Interface edits in a minibinder against a DUF433 domain-containing protein

An arginine on a target loop, met by acidic side chains from the starting binder, was the most distinctive residue of this site. The target was a DUF433 domain-containing protein from a Chloroflexota bacterium, and its site also included a phenylalanine patch and a helical stretch rich in leucine, arginine and lysine. The binder had 78 residues and three helices.

Target sequence: MLVFEKEQVPLHYDKYGAVRVIGSRVTLDTIVSFFEQGESPEEIVDGFPTLRRADVYAIVSYYLKNKTAVRAYLREREKRAKTLRKKVETRSNTRDLKKRLLARQTAK

Starting binder: SDEGLTSAEKVAKYSLDIAVIVTQFLMEMKAEGEEPSFEPDEDAVQLLMKKFGISEKSAKNVFRASFDFYLELEAEEQ

Modelled complex:
Amino acid sequence: MLVFEKEQVPLHYDKYGAVRVIGSRVTLDTIVSFFEQGESPEEIVDGFPTLRRADVYAIVSYYLKNKTAVRAYLREREKRAKTLRKKVETRSNTRDLKKRLLARQTAK
Amino acid sequence: SDEGLTSAEKVAKYSLDIAVIVTQFLMEMKAEGEEPSFEPDEDAVQLLMKKFGISEKSAKNVFRASFDFYLELEAEEQ
């Protein structure tokens, strides 16, 4: 017997205010970003080991049905990322940051 | 354009962007009550590789470097 109930979208807010895929650390931001860059749901799921195929399709469908709300959410996420970027820039000069990240490139 | 750049050259070019991404990732883990880890997270590594076109080795290494930086930022805010 088939049942046609409304299914929950496999997304949740974390305590930081980010929307993430249930069971993964991948964010809605990441999925939408690669989808808008032209990746298919199959290409997205193949790129992230913790994602489930059905979940990625459900999330892309949700995005396509709720573009205005999701885009507003992503704009707020971008504002927060911009604030964090300023903190990082103020705390560290660019030369020091480059040196520290590059020092690890030669380590194992 | 990034044509012909090595992973190390891309890390240098995108160092601030990389540090911001990893810092935000670790802040989100901490907010969830998880212990932020020096061991590179597989989803974070894949994001870094795809977004910046760097090797898996480079992505793991910059994650680790950014973890050290994240700890310093957190300590200073105390």
């Amino acid at each position: 017997m088939l049942v046609f109930e409304k299914e929950q979208v496999p997304l949740h807010y974390d305590k930081y205010g980010a929307v993430r895929v249930i069971g993964s650390r991948v964010t809605l931001d990441t999925i939408v970003s690669f989808f808008e860059q032209g990746e298919s749901p199959e290409e997205i799921v193949d790129g992230f080991p913790t994602l489930r195929r059905a979940d990625v399709y459900a999330i892309v469908s949700y995005y396509l049905k709720n573009k205005t709300a999701v885009r507003a959410y992503l704009r707020e996420r971008e504002k927060r990322a911009k604030t964090l970027r300023k903190k990082v820039e103020t705390r560290s000069n660019t030369r020091d940051l480059k040196k520290r990240l590059l020092a690890r490139q030669t380590a194992k | 354009s990034d044509e012909g750049l090595t992973s190390a050259e891309k890390v240098a070019k995108y160092s601030l962007d990389i540090a911001v991404i990893v810092t935000q990732f670790l802040m989100e883990m901490k907010a969830e009550g998880e212990e932020p880890s020096f061991e590179p997270d597989e989803d974070a590594v894949q994001l870094l590789m795809k977004k910046f076109g760097i090797s898996e080795k480079s992505a793991k290494n910059v994650f680790r470097a950014s973890f050290d930086f994240y700890l310093e930022l957190e300590a200073e805010e105390q």

All structures and changes in binding came from computation, not from measurement. At each step a script edited the template, meaning the best design up to that point. Target residues are marked as such, and all others belong to the binder.

1. With Asp17Gln, Ala31Val, Glu34Phe and Glu72Gln, computed binding went down sharply. Asp17 and Glu34 had formed salt bridges with target Arg85 and Arg25, which were lost, and Gln72 kept only a hydrogen bond in place of the bridge to target Arg100. Val31 touched the same residues as alanine. Removing acids from this arginine-rich interface was the likely cost.

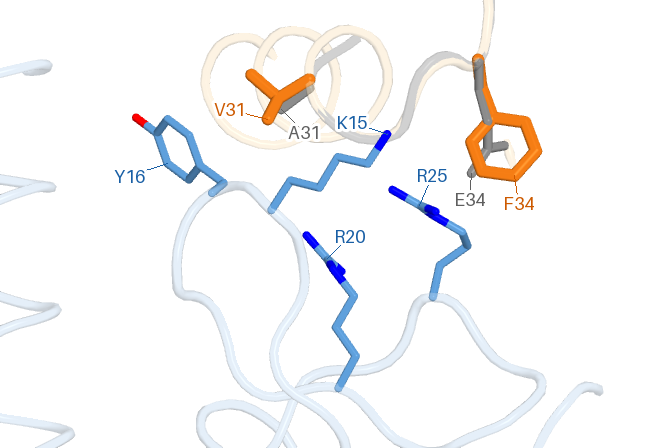
Ala31Val and Glu34Phe near target Lys15, Tyr16, Arg20 and Arg25, with old side chains gray, new ones orange and target residues blue. Each close-up shows one of several predicted models, with close polar atoms joined by dashes; the discussion ignores those that don't recur across predictions.

2. Asp17Ala, Ile18Gly and Glu77Asp were predicted to be very damaging. Ala17 could not pair with target Arg85, Gly18 had no side chain to cover target Leu101, and the shorter Asp77 lost the salt bridge to target Lys87. Glycine may also have loosened helix 1.

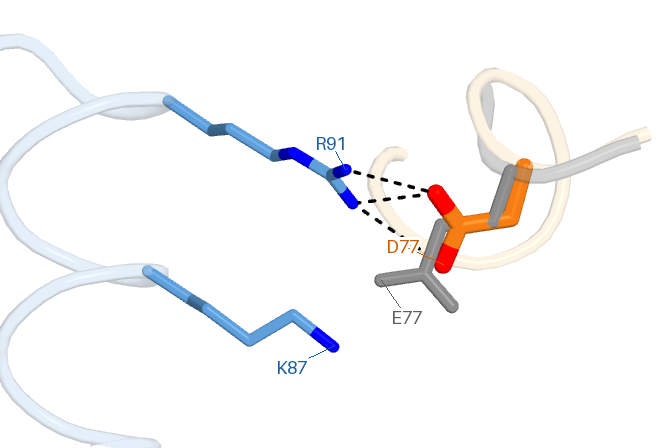
Glu77Asp with target Lys87 and Arg91.

3. Val20Thr increased predicted affinity and gave the new template. In helix 1, valine had rested against target Leu84, Arg85 and Val88, and threonine kept all but the last. Elsewhere, Val11 and the Ser58 backbone reached target Gln105, and Gln46 met target Pro49. A similarly sized but more polar side chain may suit a spot beside arginine, though the local contacts did not explain the gain.

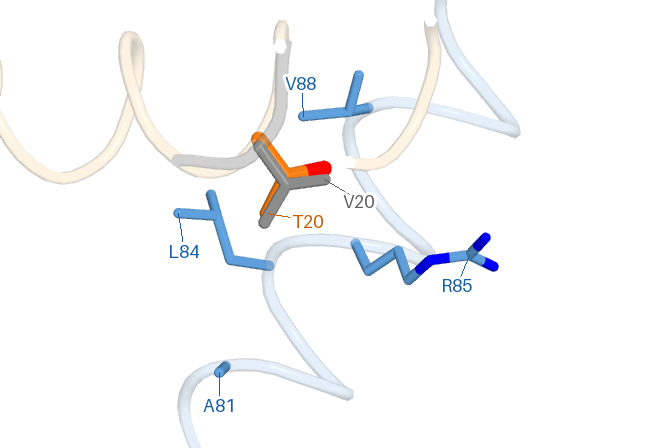
Val20Thr among target Ala81, Leu84, Arg85 and Val88.

4. Ala19Gly, Gln24Met, Lys51Arg and Ala65Gly were expected to reduce affinity. The alanine methyl groups had nestled against the target, Ala19 on its Leu97 and Ala65 on its Leu101 and Arg104, and the glycines hardly reached these partners. Met24 added target Ala81, while Arg51 stayed peripheral. Lost packing and more flexible helices probably outweighed the addition.

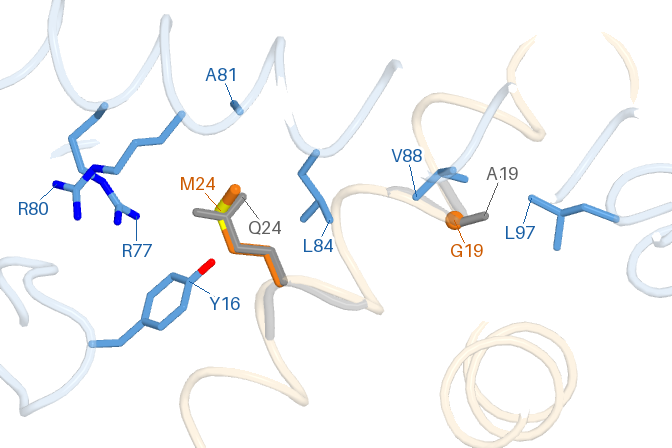
Gln24Met and Ala19Gly with target Tyr16, Ala81, Leu84 and Leu97.

5. Ala31Asp alone was predicted to be harmful. Late in helix 1, alanine had touched target Lys15 and Tyr16, whereas aspartate kept only the tyrosine and formed no salt bridge with the lysine. Met27 also came off target Tyr16. Another acid may have been unwelcome where Glu28 and Glu32 already lay close to target Asp14.

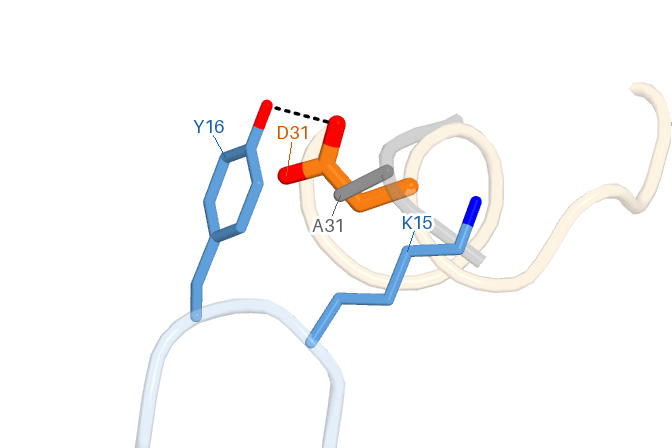
Ala31Asp beside target Lys15 and Tyr16.

6. Ser15Ala was predicted to be harmless, with binding about unchanged, and the template kept its serine. Either side chain lay against target Lys98 from helix 1, which suggested that the hydroxyl contributed little.

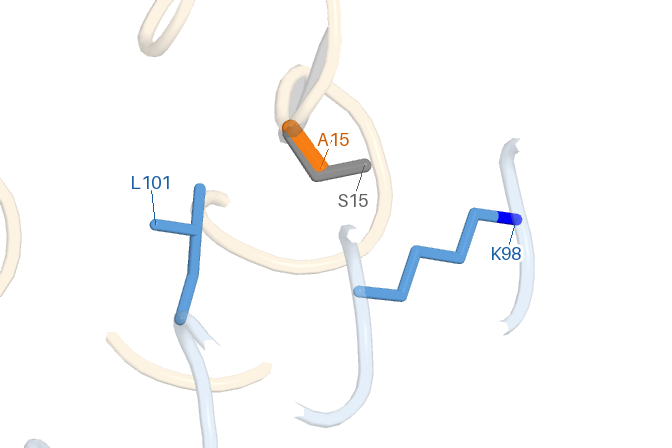
Ser15Ala with target Lys98 and Leu101.

7. Predicted affinity decreased with Glu28Val, Lys50Gln, Asn61Ala and Arg64Asn. Val28 removed a like charge near target Asp14, but also a salt bridge to target Arg20. Gln50 stayed on target Phe34 and Phe48, trading the bridge to target Glu39 for a hydrogen bond to the backbone of target Gly47. In helix 3, Ala61 and Asn64 made less contact with target Arg104. Any of these polar losses could have mattered.

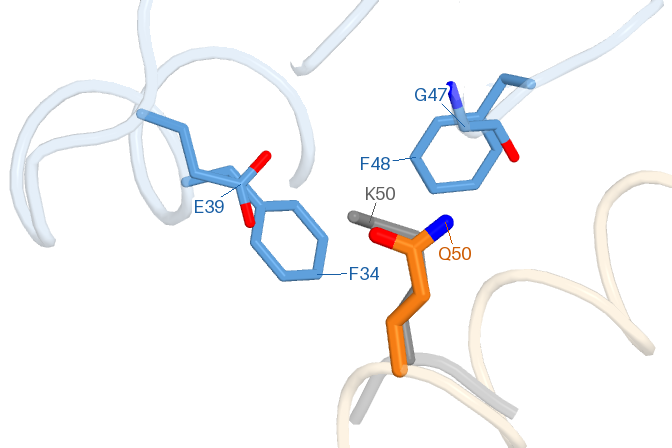
Lys50Gln with target Phe34, Glu39, Gly47 and Phe48.

8. Ala31Tyr, Glu34Tyr and Asn61Trp lowered computed binding. Trp61 spread across target Ala103, Arg104 and Gln105 and found new backbone hydrogen bonds. However, Tyr31 lost target Lys15, Tyr34 gave up the salt bridge to target Arg25, and the contacts with target Gln105 gained in step 3 disappeared. The added aromatic surface apparently did not compensate.

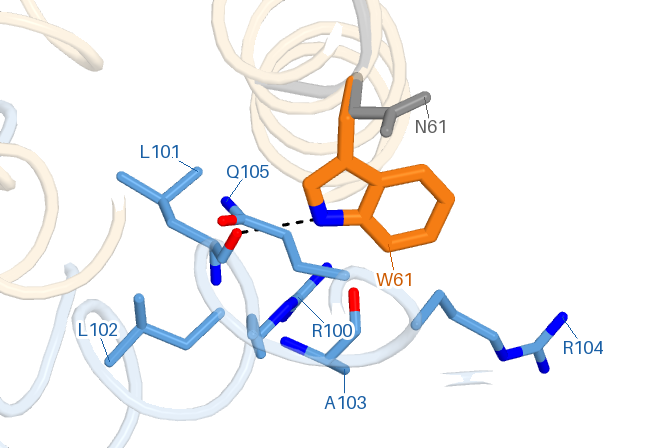
Asn61Trp along the target stretch from Arg100 to Gln105.

9. Ala8Ile, Ser58Gln, Arg64Asp and Leu73Asp were together predicted to be damaging. Asp73 gained a salt bridge to target Arg91, but Asp64 did not engage target Arg104, against which arginine had lain. Ile8 remained marginal, Gln58 lost the side-chain hydrogen bond to target Gln105, and Val11 left target Leu101. A complementary charge thus did not guarantee a pairing.

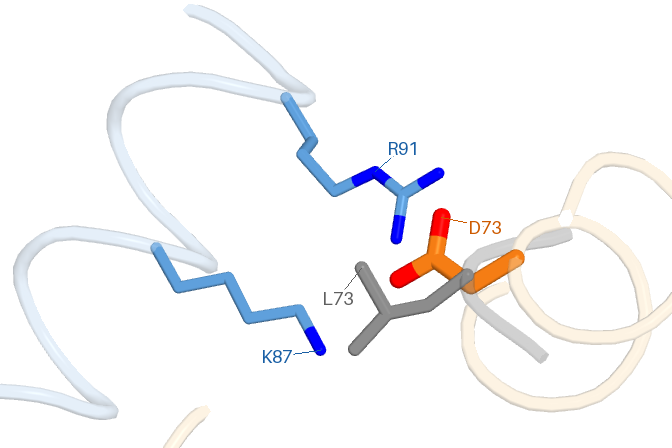
Leu73Asp near target Lys87 and Arg91.

10. Ala8Lys, Ser15Ala, Thr23Val and Gln46Asn were expected to enhance affinity, and all entered the template. The longer Lys8 settled against target Leu102, which alanine had only grazed. Val23 offered target Leu84 a fully nonpolar surface. Asn46 kept target Phe48 but released target Pro49, while Leu47 also reached that phenylalanine. Since Ser15Ala alone had been neutral, the gain probably arose among the other edits.

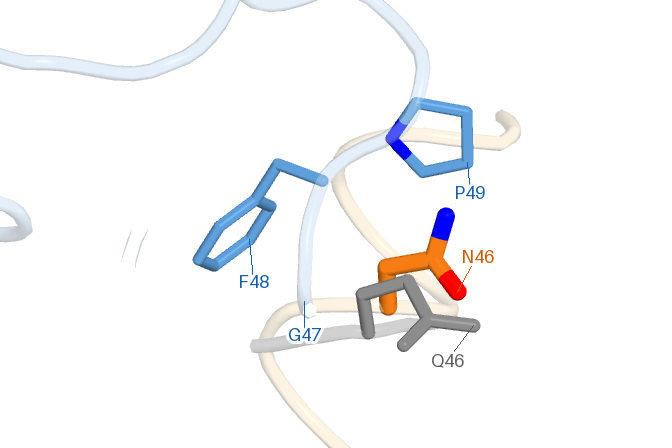
Gln46Asn with target Gly47, Phe48 and Pro49.

11. After Gln24Leu, Val62His and Ser66Lys, predicted affinity decreased steeply. The binder could not be placed reliably, so its new contacts were unknown. Gln24 had touched target Leu84, and Val62 and Ser66 had bordered target Leu101. Larger polar side chains may have fitted poorly near the latter leucine or disturbed the binder's fold.

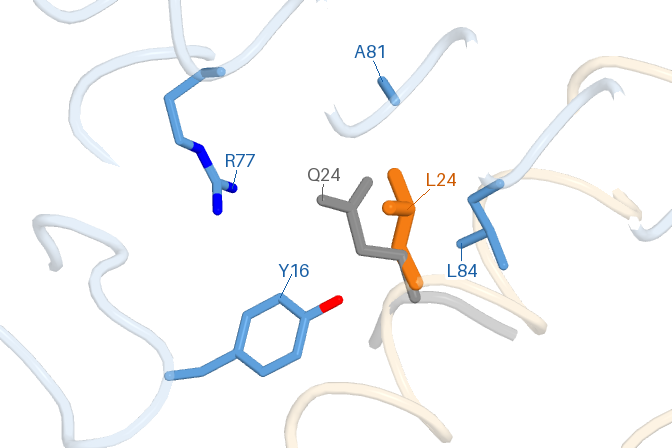
Gln24Leu, overlaid on the template's pose, with target Tyr16, Arg77, Ala81 and Leu84.

12. Ala12Leu, Leu16Asn, Ala19Glu and Ala31Lys were predicted to be very harmful. Leu16 had spanned target Arg85, Val88, Glu89 and Leu97, of which asparagine retained only the glutamate. Glu19 bonded to target Ser92 and Arg100, Leu12 reached target Thr94, and Lys31 stayed on target Tyr16, but Val11 lost target Leu101 and Leu102. Helix 1 seemed to have exchanged its hydrophobic seat for less useful polar contacts.

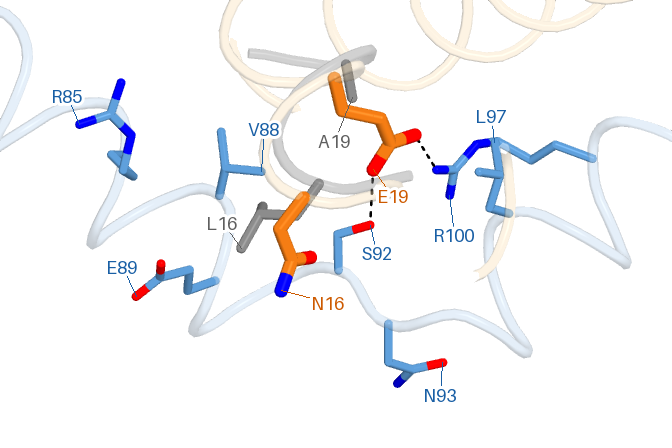
Leu16Asn and Ala19Glu with target Val88, Glu89, Ser92, Leu97 and Arg100.

13. Computed binding went far down with Ala15Phe, Glu32Trp, Leu47Phe and Ala65Glu. Phe15 lost target Lys98, Glu65 lost target Leu101 and Arg104, and Val11 and Leu16 parted from the target's leucines. Trp32 dropped the hydrogen bond to the backbone of target Lys15, although Phe47 added target Thr30. Bulk and charge in place of closely fitted alanines plausibly displaced the target's helical stretch.

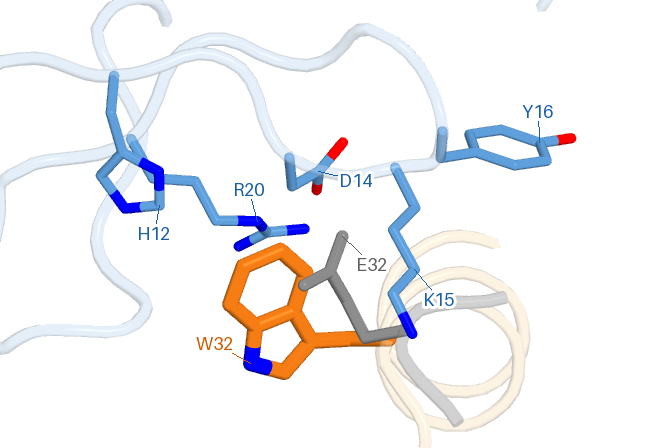
Glu32Trp with target His12, Asp14, Lys15, Tyr16 and Arg20.

14. Ala31Ile, Asn46Met, Leu47Tyr and Asp68Pro were expected to reduce affinity. The first three all widened their contacts, with Met46 adding target Gly47 and Pro49, and Tyr47 adding target Thr30. Pro68, however, lost the salt bridge to target Arg104, and Phe38 left that arginine too. Proline lacks a backbone amide hydrogen and may have distorted helix 3.

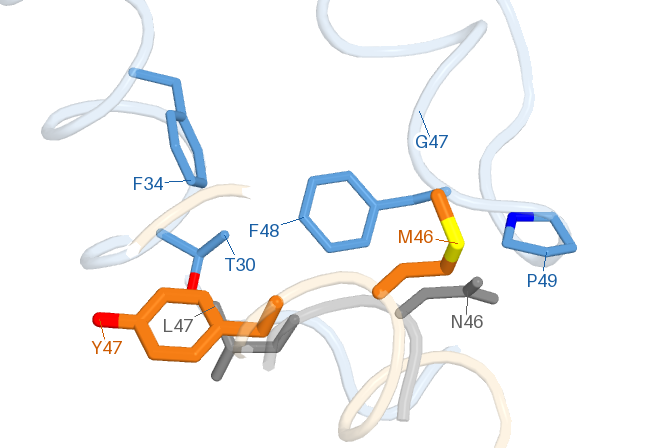
Leu47Tyr and Asn46Met with target Thr30, Phe34, Gly47, Phe48 and Pro49.

15. Gln24Glu, Phe52Tyr and Phe69Val were predicted to be advantageous and were carried forward. Glu24 kept target Leu84 while adding a hydrogen bond to target Tyr16 and a salt bridge to target Arg77. Position 52 had no lasting target contact before or after, and Val69 largely withdrew from the place phenylalanine had held against target Val88, Arg91 and Ser92. The glutamate offered the clearest explanation, but it was not tested alone.

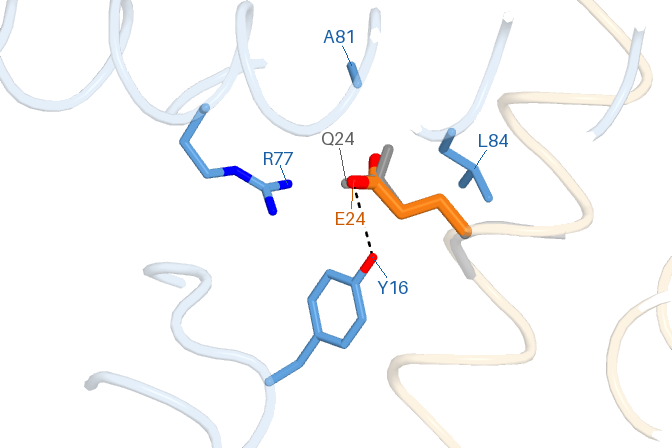
Gln24Glu among target Tyr16, Arg77, Ala81 and Leu84.

16. Leu16Glu, Glu34Asp and Asp41Glu caused a large decrease in predicted affinity, and no trustworthy arrangement of the complex emerged. Glu16 put a charge where leucine had met target Val88 and Leu97, close to the like charge of target Glu89. The loop edits kept their charge but changed their reach, possibly upsetting the salt bridges to target Arg25.

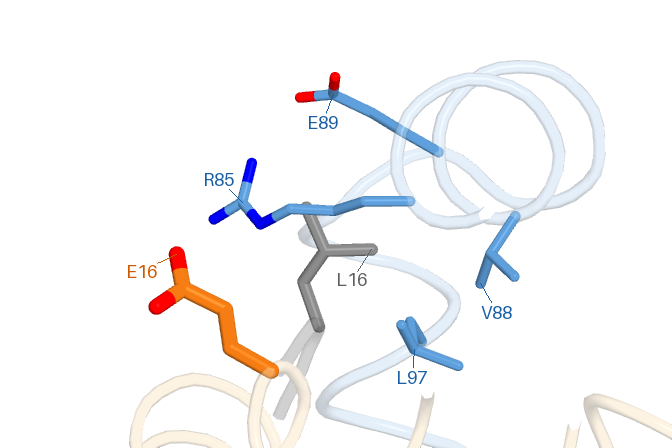
Leu16Glu, overlaid on the template's pose, with target Arg85, Val88, Glu89 and Leu97.

17. Glu42Thr, Asp43Tyr, Lys50Trp and Leu73Gln were predicted to be severely damaging, and the binder's position became uncertain. In helix 2, Asp43 had hydrogen-bonded to target Ser24, Thr50 and the Arg25 backbone, a compact network that tyrosine was unlikely to reproduce. Trp50 could not replace the salt bridge to target Glu39, and Gln73 removed a hydrophobic partner of target Val88.

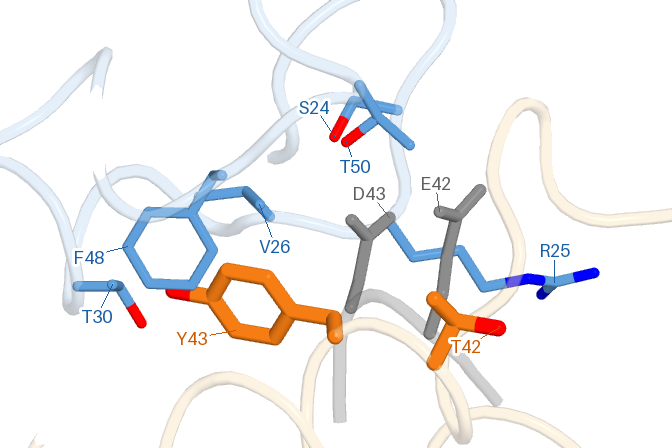
Asp43Tyr and Glu42Thr, overlaid on the template's pose, with target Ser24, Arg25, Val26 and Thr50.

18. Ala12Gly, Phe25Ala and Glu76Ala were predicted to be tolerated, with no clear change, and were not adopted. Gly12 drew back from target Leu102, while Phe25 and Glu76 had only brushed the target beforehand. These positions appeared peripheral. Asp41 also lost its salt bridge to target Arg25, perhaps offset by new contacts such as Asp43 with target Phe48.

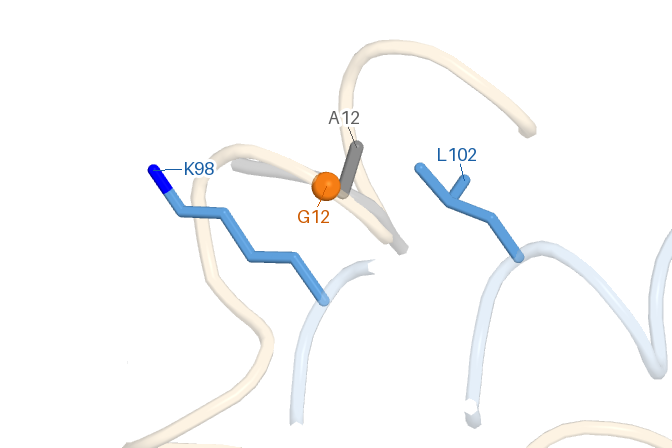
Ala12Gly near target Lys98 and Leu102.

19. With Phe25Gln, Asn46Met, Leu47Trp and Lys50Asn, computed binding went down greatly. Trp47 hydrogen-bonded to target Thr30 but left target Phe34, and Asn50 lost target Phe48, Glu39 and Glu43. Gln25 made no lasting contact, Met46 spread as in step 14, and Glu24 lost its bridge to target Arg77. A poorer fit of helix 2 on the phenylalanine patch was a likely cause.

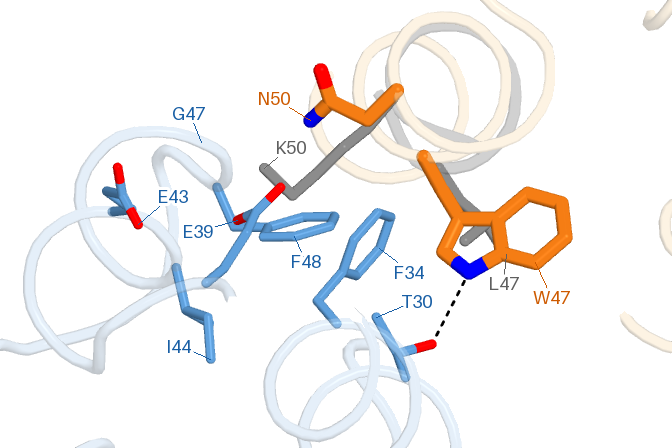
Lys50Asn and Leu47Trp with target Thr30, Phe34, Glu39, Glu43 and Phe48.

The best design was the template from step 15, which carried Ala8Lys, Ser15Ala, Val20Thr, Thr23Val, Gln24Glu, Gln46Asn, Phe52Tyr and Phe69Val. Its predicted binding was far better than that of the starting binder, and its interface was modelled with confidence.

Final binder: SDEGLTSKEKVAKYALDIATIVVEFLMEMKAEGEEPSFEPDEDAVNLLMKKYGISEKSAKNVFRASFDVYLELEAEEQ

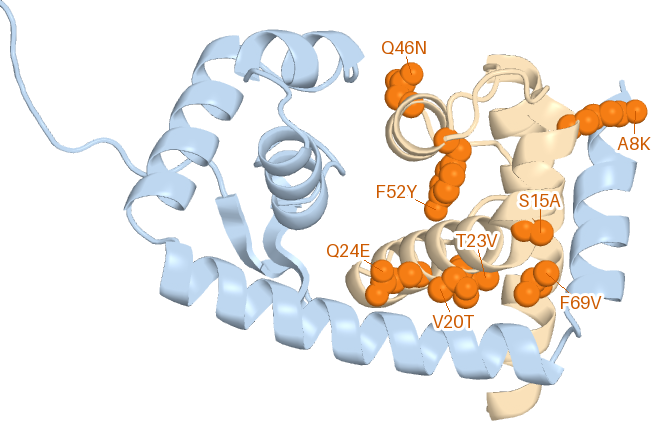
The whole final complex, with the target pale blue, the binder pale orange and side chains that differ from the start as orange spheres.

The predictions favored a nonpolar face against the target's helical stretch, with Val11, Leu16 and Val23 meeting its leucines and alanine filling the close positions 19 and 65. Threonine was preferred to valine at position 20, the only gain traced to a single edit. Around this face they favored acids facing arginines: Asp17, Glu24, Glu34, Asp68 and Glu72 opposite target Arg85, Arg77, Arg25, Arg104 and Arg100, respectively. In helix 2, they favored Asp43 for hydrogen bonds to the target's loops, Leu47 on the phenylalanine patch, and Lys50 both covering that patch and pairing with target Glu39.

The predictions disfavored designs with polar replacements for Leu16, glycine or glutamate at 19 or 65, aromatic rings at 43 or 47, proline in helix 3, or the loss of Asp17, Glu34 or Lys50. Every design with something larger than alanine at 31 also fared worse. Apart from Ala31Asp, these cautions rested on combined edits, so the share of each remained an inference.